Student: The target is a DUF2299 domain-containing protein from Ignisphaera: MFEEEFIGVEWVKKVEELLKGFGARFEAEESVRIHVGDVIVEVSESGGGFAIALSIEIPKSLSLEDVDRCANAYRDMLKLLVKSGTEPSYELDTSIGYTFLRATIELKDVSEVLDLLRKMLS

The starting antibody Fv, numbered sequentially along each chain, is: VH: QVQLQQSGAELVKPGASVKLSCKASGYEITPSTFQWVKQRPGQGLEWIGEIFVYSLSRNYNQKFKGKATLTVDTSSSTAYMQLSSLTSEDSAVYYCANATEEAIYWGQGTTLTVSS VL: DVVMTQTPLSLPVSLGDQASISCRSSQSLGADPRWTNLHWYLQKPGQSPKLLIYKDSIRASGVPDRFSGSGSGTDFTLKISRVEAEDLGVYFCSQRYRPRLTFGGGTKLEIK

A model of the two together, with the target as the first chain:
């Protein structure tokens, strides 16, 4: 390793290493987005600490195909929350062109983030 | 028909607090969030924070933590923002906004002047 | 926070001209259409902002087709094919990606 750490990205690299070990599908920039089926799990900095947010999209209009997809997404979200052993805060995040059901867990440091992700992804 | 109606202009002294209001009307369903935005004269828009009506969760721009406090009264569909320890830097127009999946709505703005 | 940089700050035009306004984000807003919350607003003097384009390229209800938006990643553009007097004012881009909502600094569209 040429440099031991990169300023502002060290926690992202630690999360990336964990996710690669699980073979997870993710994108990493200033936050990390993990795709668990149709659940989007996002890790970001929040208020001097971190947040993990689980989001599922609520489509504007539903077809019969959408019913199964939405039910599966919600079931997957609930399974992740049960594995986490946490009490998230829930909200509907509505904006023009979308609505997300979002469950958010606030965490103090990257160690807690890694611990929670290990629980969710195991 | 659908509107966000904000409280009237305020003239306050430095060090005081003020509570601004934003009443939603004409919606078929109460909006799920309220956004608050600051605009100083001749300047751009600055996000203050948001409050989720259903969960009462709040997210603040770090710059405004300790300055702004967001609350909502669901029975009247009215959002409130309290600004504390006022200085001349708080003189601005303050907007509330929210969205449905089909539109974004803005209040008319409330002018706050902090003057000795 | 994601910083949104608009250019130009001022755009003088003659009526009937084409106009182009650029908005650049400090980090990618991603390719997933469920996440692209890049919006464009027009604010006329003494008025609150009014939505023109949402999710990069979709016109809001009642917005004339002379307005179009395009872009991806970090670079976004609003175009006005033939400027009319009602189009004058300050244009803002916005994004709502984690972390939260941020705005561009604005572009004043004004007559030469």
């Amino acid at each position: 390793m040429f440099e031991e750490e990169f300023i502002g990205v060290e926690w992202v690299k630690k999360v990336e290493e964990l996710l690669k070990g699980f073979g997870a599908r993710f994108e990493a920039e200033e936050s990390v987005r993990i795709h668990v089926g149709d659940v989007i799990v996002e890790v970001s900095e929040s208020g001097g600490g971190f947040a993990i947010a689980l989001s599922i999209e609520i489509p504007k209009s539903l077809s019969l195909e959408d019913v199964d997809r939405c039910a599966n997404a919600y079931r997957d979200m609930l399974k992740l929350l049960v594995k986490s052993g946490t009490e998230p805060s829930y909200e509907l995040d509505t904006s023009i062109g979308y609505t997300f059901l979002r469950a958010t867990i606030e965490l103090k440091d990257v160690s807690e983030v890694l611990d929670l992700l290990r629980k969710m992804l195991s | 028909q659908v509107q966000l109606q904000q409280s009237g202009a305020e003239l306050v002294k430095p060090g005081a607090s003020v509570k601004l209001s934003c009443k939603a009307s004409g919606y078929e369903i109460t909006p799920s969030t309220f956004q608050w935005v600051k605009q100083r004269p001749g300047q751009g828009l600055e996000w203050i924070g948001e409050i989720f009506v259903y969960s009462l969760s709040r997210n603040y721009n770090q710059k405004f933590k300790g300055k702004a406090t967001l609350t909502v009264d669901t029975s009247s569909s009215t959002a409130y923002m309290q600004l504390s320890s006022l200085t001349s830097e708080d003189s601005a127009v303050y907007y509330c906004a929210n969205a449905t999946e089909e539109a974004i709505y803005w209040g008319q703005g409330t002018t706050l002047t902090v003057s000795s | 926070d994601v910083v949104m940089t608009q250019t130009p700050l001022s755009l003088p035009v003659s009526l009937g001209d084409q106009a182009s306004i650029s908005c650049r984000s400090s980090q990618s807003l991603g390719a997933d259409p469920r996440w692209t919350n890049l919006h464009w607003y027009l604010q006329k003097p003494g008025q609150s902002p009014k939505l023109l384009i949402y999710k990069d390229s979709i016109r809001a209800s009642g917005v004339p087709d002379r307005f179009s938006g395009s872009g991806s990643g970090t670079d976004f553009t609003l175009k006005i094919s033939r400027v009319e007097a009602e189009d004058l004012g300050v244009y803002f881009c916005s994004q709502r990606y984690r972390p939260r909502l941020t705005f561009g600094g604005g572009t004043k569209l004004e007559i030469k």

Tutor: Every structure and outcome here is a prediction, not an experimental result.

Student: The first variant changes heavy glutamate 101 to serine, heavy glutamate 102 to aspartate and light tyrosine 97 to phenylalanine. Both glutamates touch target Lys60, the first also Gly97, Tyr98 and Thr99; the tyrosine grazes target Arg33. Is binding preserved, improved or reduced?

Tutor: Predicted to improve, so this becomes the baseline. Serine keeps the backbone hydrogen bond to Gly97, aspartate keeps a salt bridge to Lys60, and phenylalanine rests against Arg33. No single mutation can take the credit.

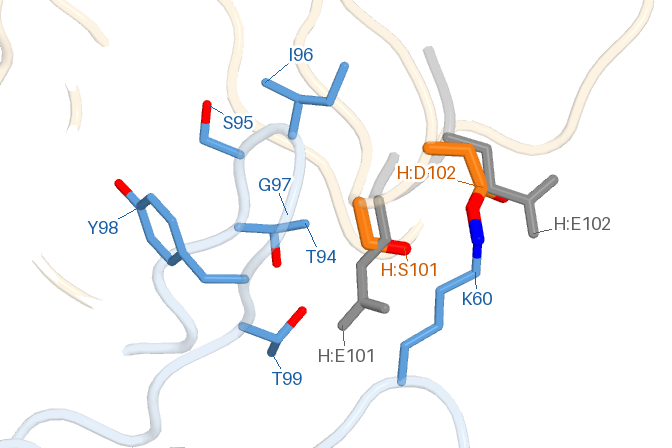
Heavy glutamate 101 to serine and glutamate 102 to aspartate, old side chains gray and new orange, with target residues including Lys60 and Gly97 blue. Here and below, any dashes link polar atoms that lie close in one sampled model; a bond that most other predictions lack is treated as absent in the text.

Student: Heavy Ser101 holds target Gly97 through its backbone. Does serine 101 to lysine make a stronger partner?

Tutor: No, a weaker one is predicted. That bond survives, but light Arg98 loses a salt bridge to target Glu91. A long, positive side chain may sit poorly near target Lys60.

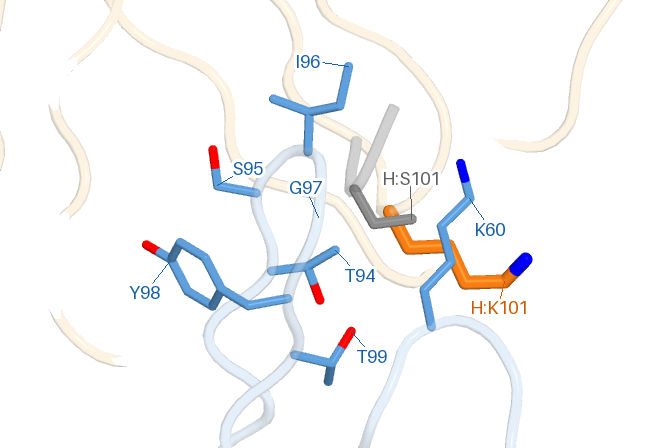
Heavy serine 101 to lysine, with target Lys60 and Gly97.

Student: In CDR-H1, heavy Pro31 brushes target Thr94. Does proline 31 to phenylalanine reduce binding?

Tutor: Yes, predicted binding falls, despite packing against target Leu92 and a backbone hydrogen bond to Thr94. Proline's rigidity may help shape this loop.

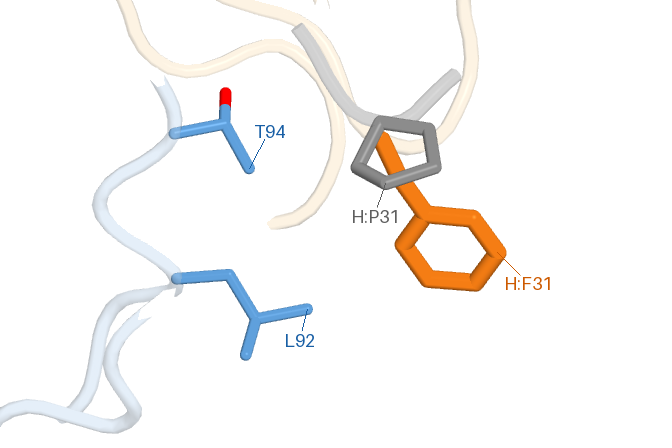
Heavy proline 31 to phenylalanine, with target Leu92 and Thr94.

Student: Heavy Tyr54 touches target Leu92, and light Trp35 meets target Arg33, Ile40 and Phe100. Tell me plainly whether heavy tyrosine 54 to phenylalanine, heavy serine 101 to glycine and light tryptophan 35 to tyrosine help or harm.

Tutor: They harm predicted binding greatly, leaving no reliable placement on the target. A looser loop or smaller ring might contribute, but there are no contacts to judge by.

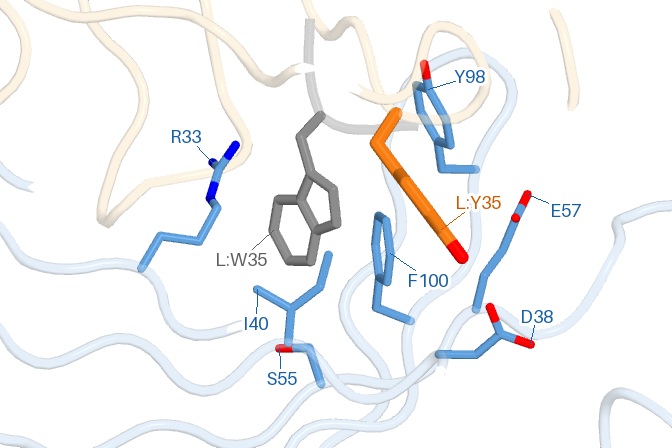
Light tryptophan 35 to tyrosine, with target Arg33, Ile40 and Phe100.

Student: What are heavy phenylalanine 52 to tyrosine, light aspartate 32 to serine and light arginine 34 to phenylalanine likely to do? Heavy Phe52 lies against target Glu91 and Asp93, the aspartate has no lasting partner, and the arginine pairs with target Asp38.

Tutor: Likely diminish binding, by prediction. Tyrosine keeps the same neighbours, while light Phe34 touches only target Glu57. The lost salt bridge may go uncompensated.

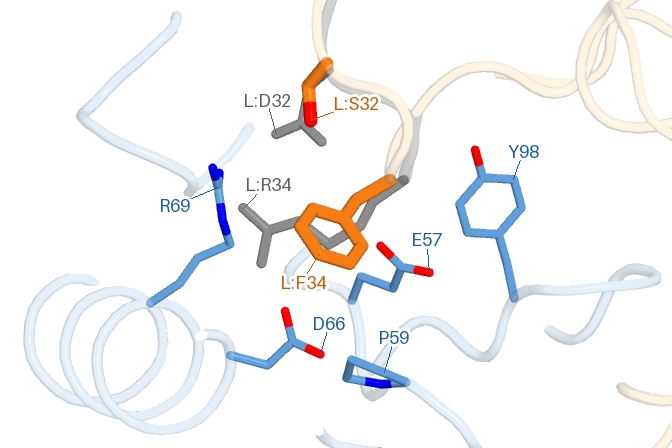
Light arginine 34 to phenylalanine and aspartate 32 to serine, with target Glu57 and Arg69, the old binder overlaid on the new pose.

Student: Light Tyr54, in the framework, contacts target Ile96, and light Arg98 pairs with target Glu91. Do heavy phenylalanine 52 to leucine, light tyrosine 54 to arginine and light arginine 98 to phenylalanine do anything at all?

Tutor: Yes, they sharply weaken modelled binding, and no dependable arrangement emerges. Removing two contacting aromatic rings is one possible cause.

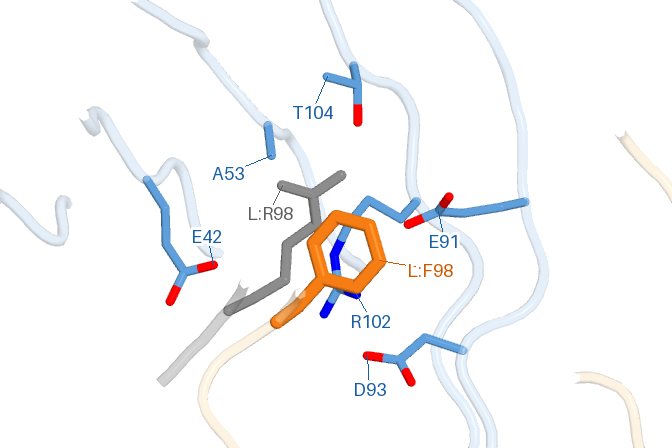
Light arginine 98 to phenylalanine, overlaid on the earlier pose, with target Glu91 and Arg102.

Student: Next come heavy tyrosine 54 to aspartate, heavy serine 57 to arginine and light arginine 34 to phenylalanine. The old residues meet target Leu92, Glu91 (faintly) and Asp38, respectively. Is binding preserved, improved or reduced?

Tutor: Improved in the prediction, giving a new baseline. In CDR-H2, Asp54 hydrogen-bonds to target Leu92's backbone, while heavy Arg57 and Ser55 engage target Glu91 through a salt bridge and a hydrogen bond. Light Phe34 now reaches target Ile40 and Phe100. Polar pairing and hydrophobic packing may both contribute.

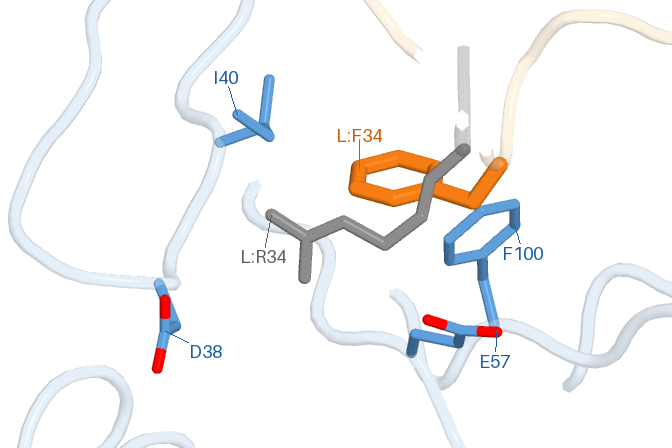
Light arginine 34 to phenylalanine, with target Asp38, Ile40, Glu57 and Phe100.

Student: Does heavy aspartate 54 to glutamate, at that Leu92 backbone contact, give the target a stronger partner?

Tutor: No, a weaker one is expected. Glutamate touches Leu92 without the hydrogen bond, and heavy Thr33 and Ser55 lose theirs to target Thr94 and Glu91. The charge is unchanged, so extra length is probably responsible.

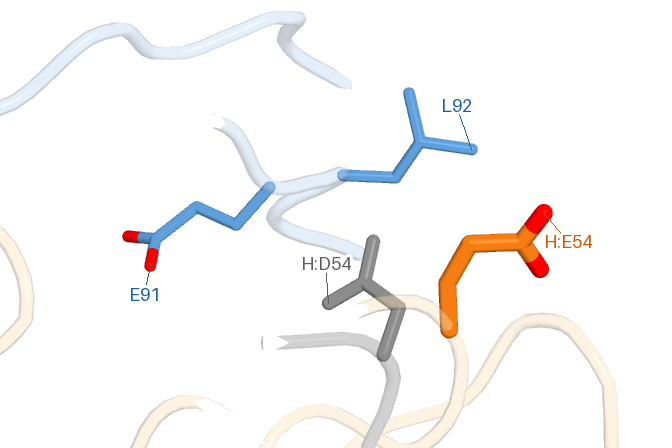
Heavy aspartate 54 to glutamate, with target Glu91 and Leu92.

Student: Light Asn37 touches target Tyr98, and light Lys55 bonds to target Gly97's backbone. Do heavy phenylalanine 52 to tyrosine, light asparagine 37 to tyrosine and light lysine 55 to alanine reduce binding?

Tutor: Yes, computed binding drops. Heavy Tyr52 adds a hydrogen bond to target Arg102 and light Tyr37 meets target Phe100, but alanine lets go of Gly97, which may outweigh those gains.

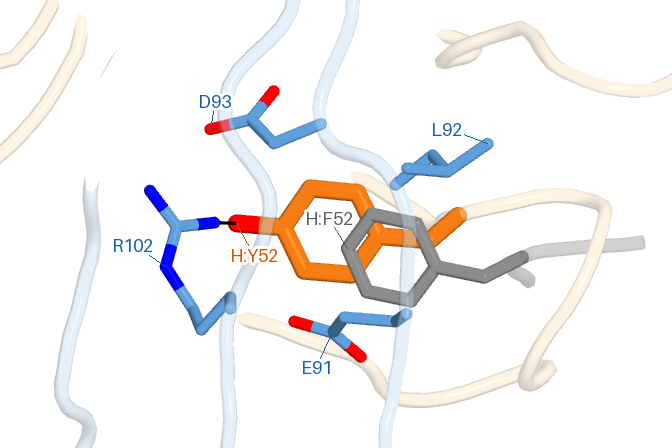
Heavy phenylalanine 52 to tyrosine, with target Glu91, Asp93 and Arg102.

Student: Do heavy proline 31 to threonine, alanine 99 to valine and serine 101 to glutamate help or harm? On the target, proline touches Leu92 and Thr94, alanine Thr94 and Ser95, and serine Gly97.

Tutor: They harm predicted binding severely. Glutamate regains its original contacts and threonine makes a backbone bond to Thr94, but heavy positions 33 and 99 lose their bonds to that residue. Branched valine may crowd a close fit.

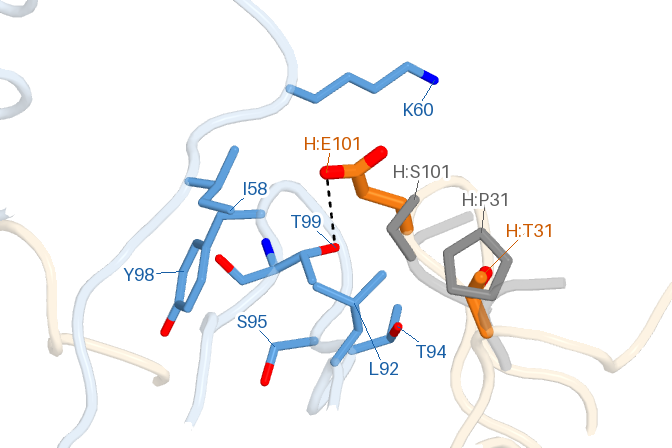
Heavy serine 101 to glutamate and proline 31 to threonine, with target Lys60, Leu92 and Thr94.

Student: Heavy Asp102 pairs with target Lys60, and light Arg98 now with target Glu42. What are heavy serine 101 to lysine, heavy aspartate 102 to glutamate and light arginine 98 to isoleucine likely to do?

Tutor: They are expected to diminish binding. Both salt bridges and heavy 101's backbone bond to target Gly97 disappear, suggesting that CDR-H3 loosens. Isoleucine still touches target Arg102.

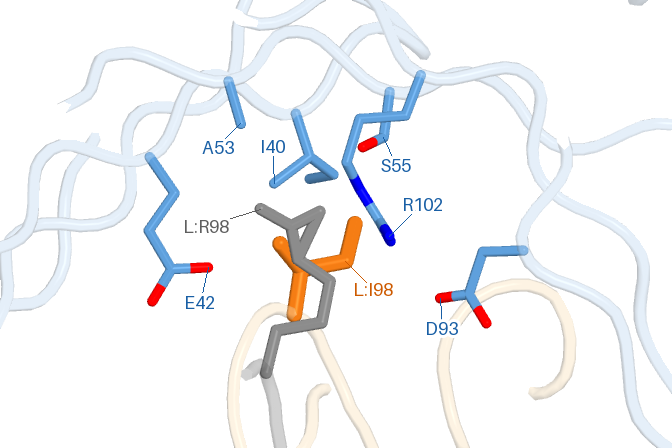
Light arginine 98 to isoleucine, with target Glu42 and Arg102.

Student: Does light tyrosine 54 to arginine alone, against target Ile96, do anything?

Tutor: Yes, it greatly weakens predicted binding. Arginine still reaches Ile96, and light Asp32 loses a salt bridge to target Arg33. Those contacts hardly explain so large a fall; perhaps a flexible, charged chain covers isoleucine less well than a ring.

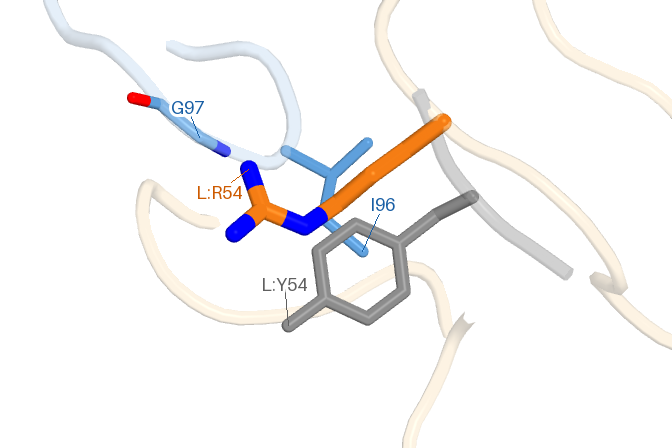
Light tyrosine 54 to arginine, with target Ile96 and Gly97.

Student: Is binding preserved, improved or reduced following heavy alanine 99 to leucine, heavy alanine 103 to valine and light histidine 39 to arginine? The first alanine sits against target Ser95; the other two residues skim target Ile96.

Tutor: Predicted to be much reduced, with no trustworthy pose. All three side chains grow, possibly leaving too little room for the target's loop.

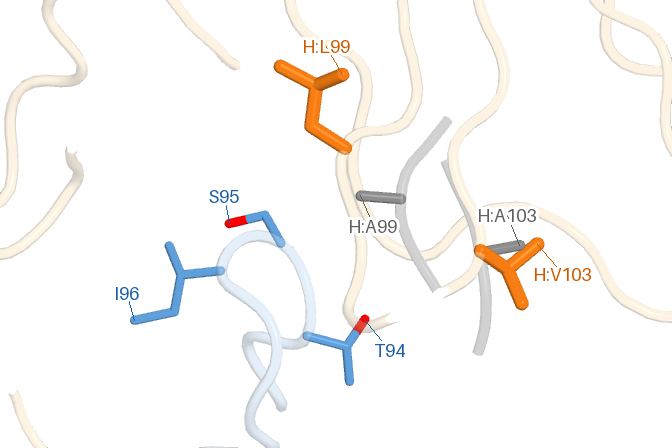
Heavy alanine 99 to leucine and alanine 103 to valine, with target Thr94, Ser95 and Ile96.

Student: In CDR-L3, light Arg98 pairs with target Glu42 and lies beside target Arg102. Does arginine 98 to tyrosine make a stronger partner?

Tutor: Yes, a stronger one is predicted, and it becomes the baseline. Tyrosine lies against target Ala53 and Arg102 and makes a backbone hydrogen bond with target Arg33. Added packing and relief from like-charge repulsion plausibly outweigh the lost salt bridge.

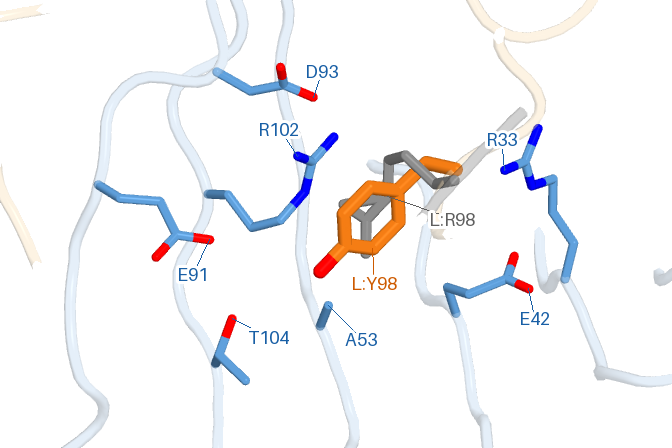
Light arginine 98 to tyrosine, with target Arg33, Glu42, Ala53 and Arg102.

Student: Heavy Asp54 still bonds to target Leu92's backbone. Does reverting aspartate 54 to tyrosine reduce binding?

Tutor: Yes, modelled binding declines. Tyrosine only grazes target Tyr90 and Leu92, and heavy Ser55 loses its bond to target Glu91. This supports aspartate's own contribution, probably through positioning CDR-H2.

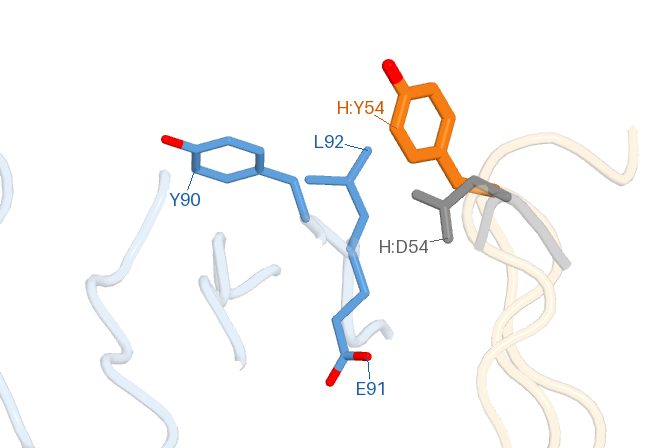
Heavy aspartate 54 to tyrosine, with target Tyr90, Glu91 and Leu92.

Student: Does heavy aspartate 102 to glutamate, opposite target Lys60, do anything at all?

Tutor: Not really; it is predicted to be neutral, so the baseline stays. Either acid forms the salt bridge, perhaps because lysine is flexible enough to accommodate both lengths.

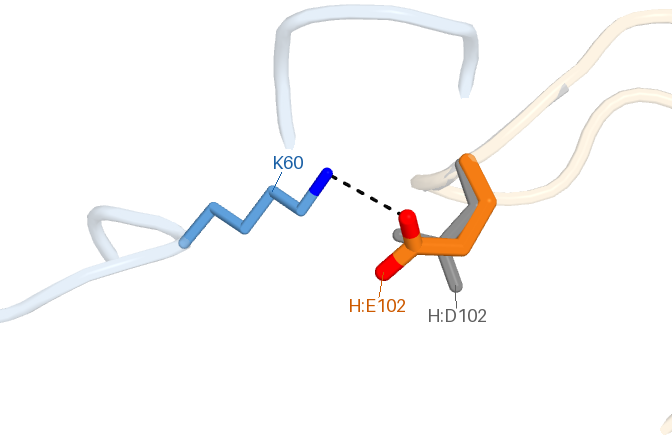
Heavy aspartate 102 to glutamate, with target Lys60.

Student: Which design is best overall?

Tutor: The baseline carrying heavy Asp54, Arg57, Ser101 and Asp102 with light Phe34, Phe97 and Tyr98. It is predicted to bind far better than the start, with moderate confidence in the interface.

Its sequence is: VH: QVQLQQSGAELVKPGASVKLSCKASGYEITPSTFQWVKQRPGQGLEWIGEIFVDSLRRNYNQKFKGKATLTVDTSSSTAYMQLSSLTSEDSAVYYCANATSDAIYWGQGTTLTVSS VL: DVVMTQTPLSLPVSLGDQASISCRSSQSLGADPFWTNLHWYLQKPGQSPKLLIYKDSIRASGVPDRFSGSGSGTDFTLKISRVEAEDLGVYFCSQRFYPRLTFGGGTKLEIK

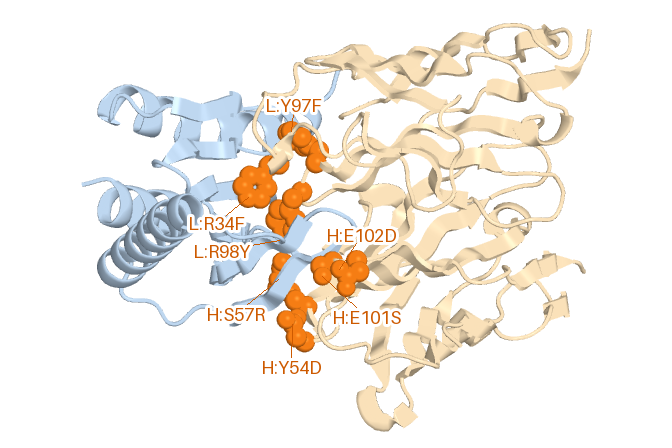
The final complex, target pale blue and binder pale orange, with side chains that differ from the start as orange spheres.

Student: What does this target want from a binder?

Tutor: The predictions favor a close fit along target residues 91 to 97. That means a short aspartate at heavy 54 for target Leu92's backbone, heavy Phe52, Ser55 and Arg57 around target Glu91, and light Arg96 opposite target Asp93. Heavy 99 to 101 supply backbone hydrogen bonds, apparently best with alanine at 99 and serine at 101, while either acid at heavy 102 serves target Lys60.

They also favor tyrosine at light 54 against target Ile96 and at light 98 beside target Arg102. Light Phe34, Trp35 and Phe97 cover target Arg33, Ile40 and Phe100, though none is tested alone. The predictions argue against arginine at light 54, lysine at heavy 101, phenylalanine at heavy 31, longer residues at heavy 54 and, less certainly, added bulk at heavy 99.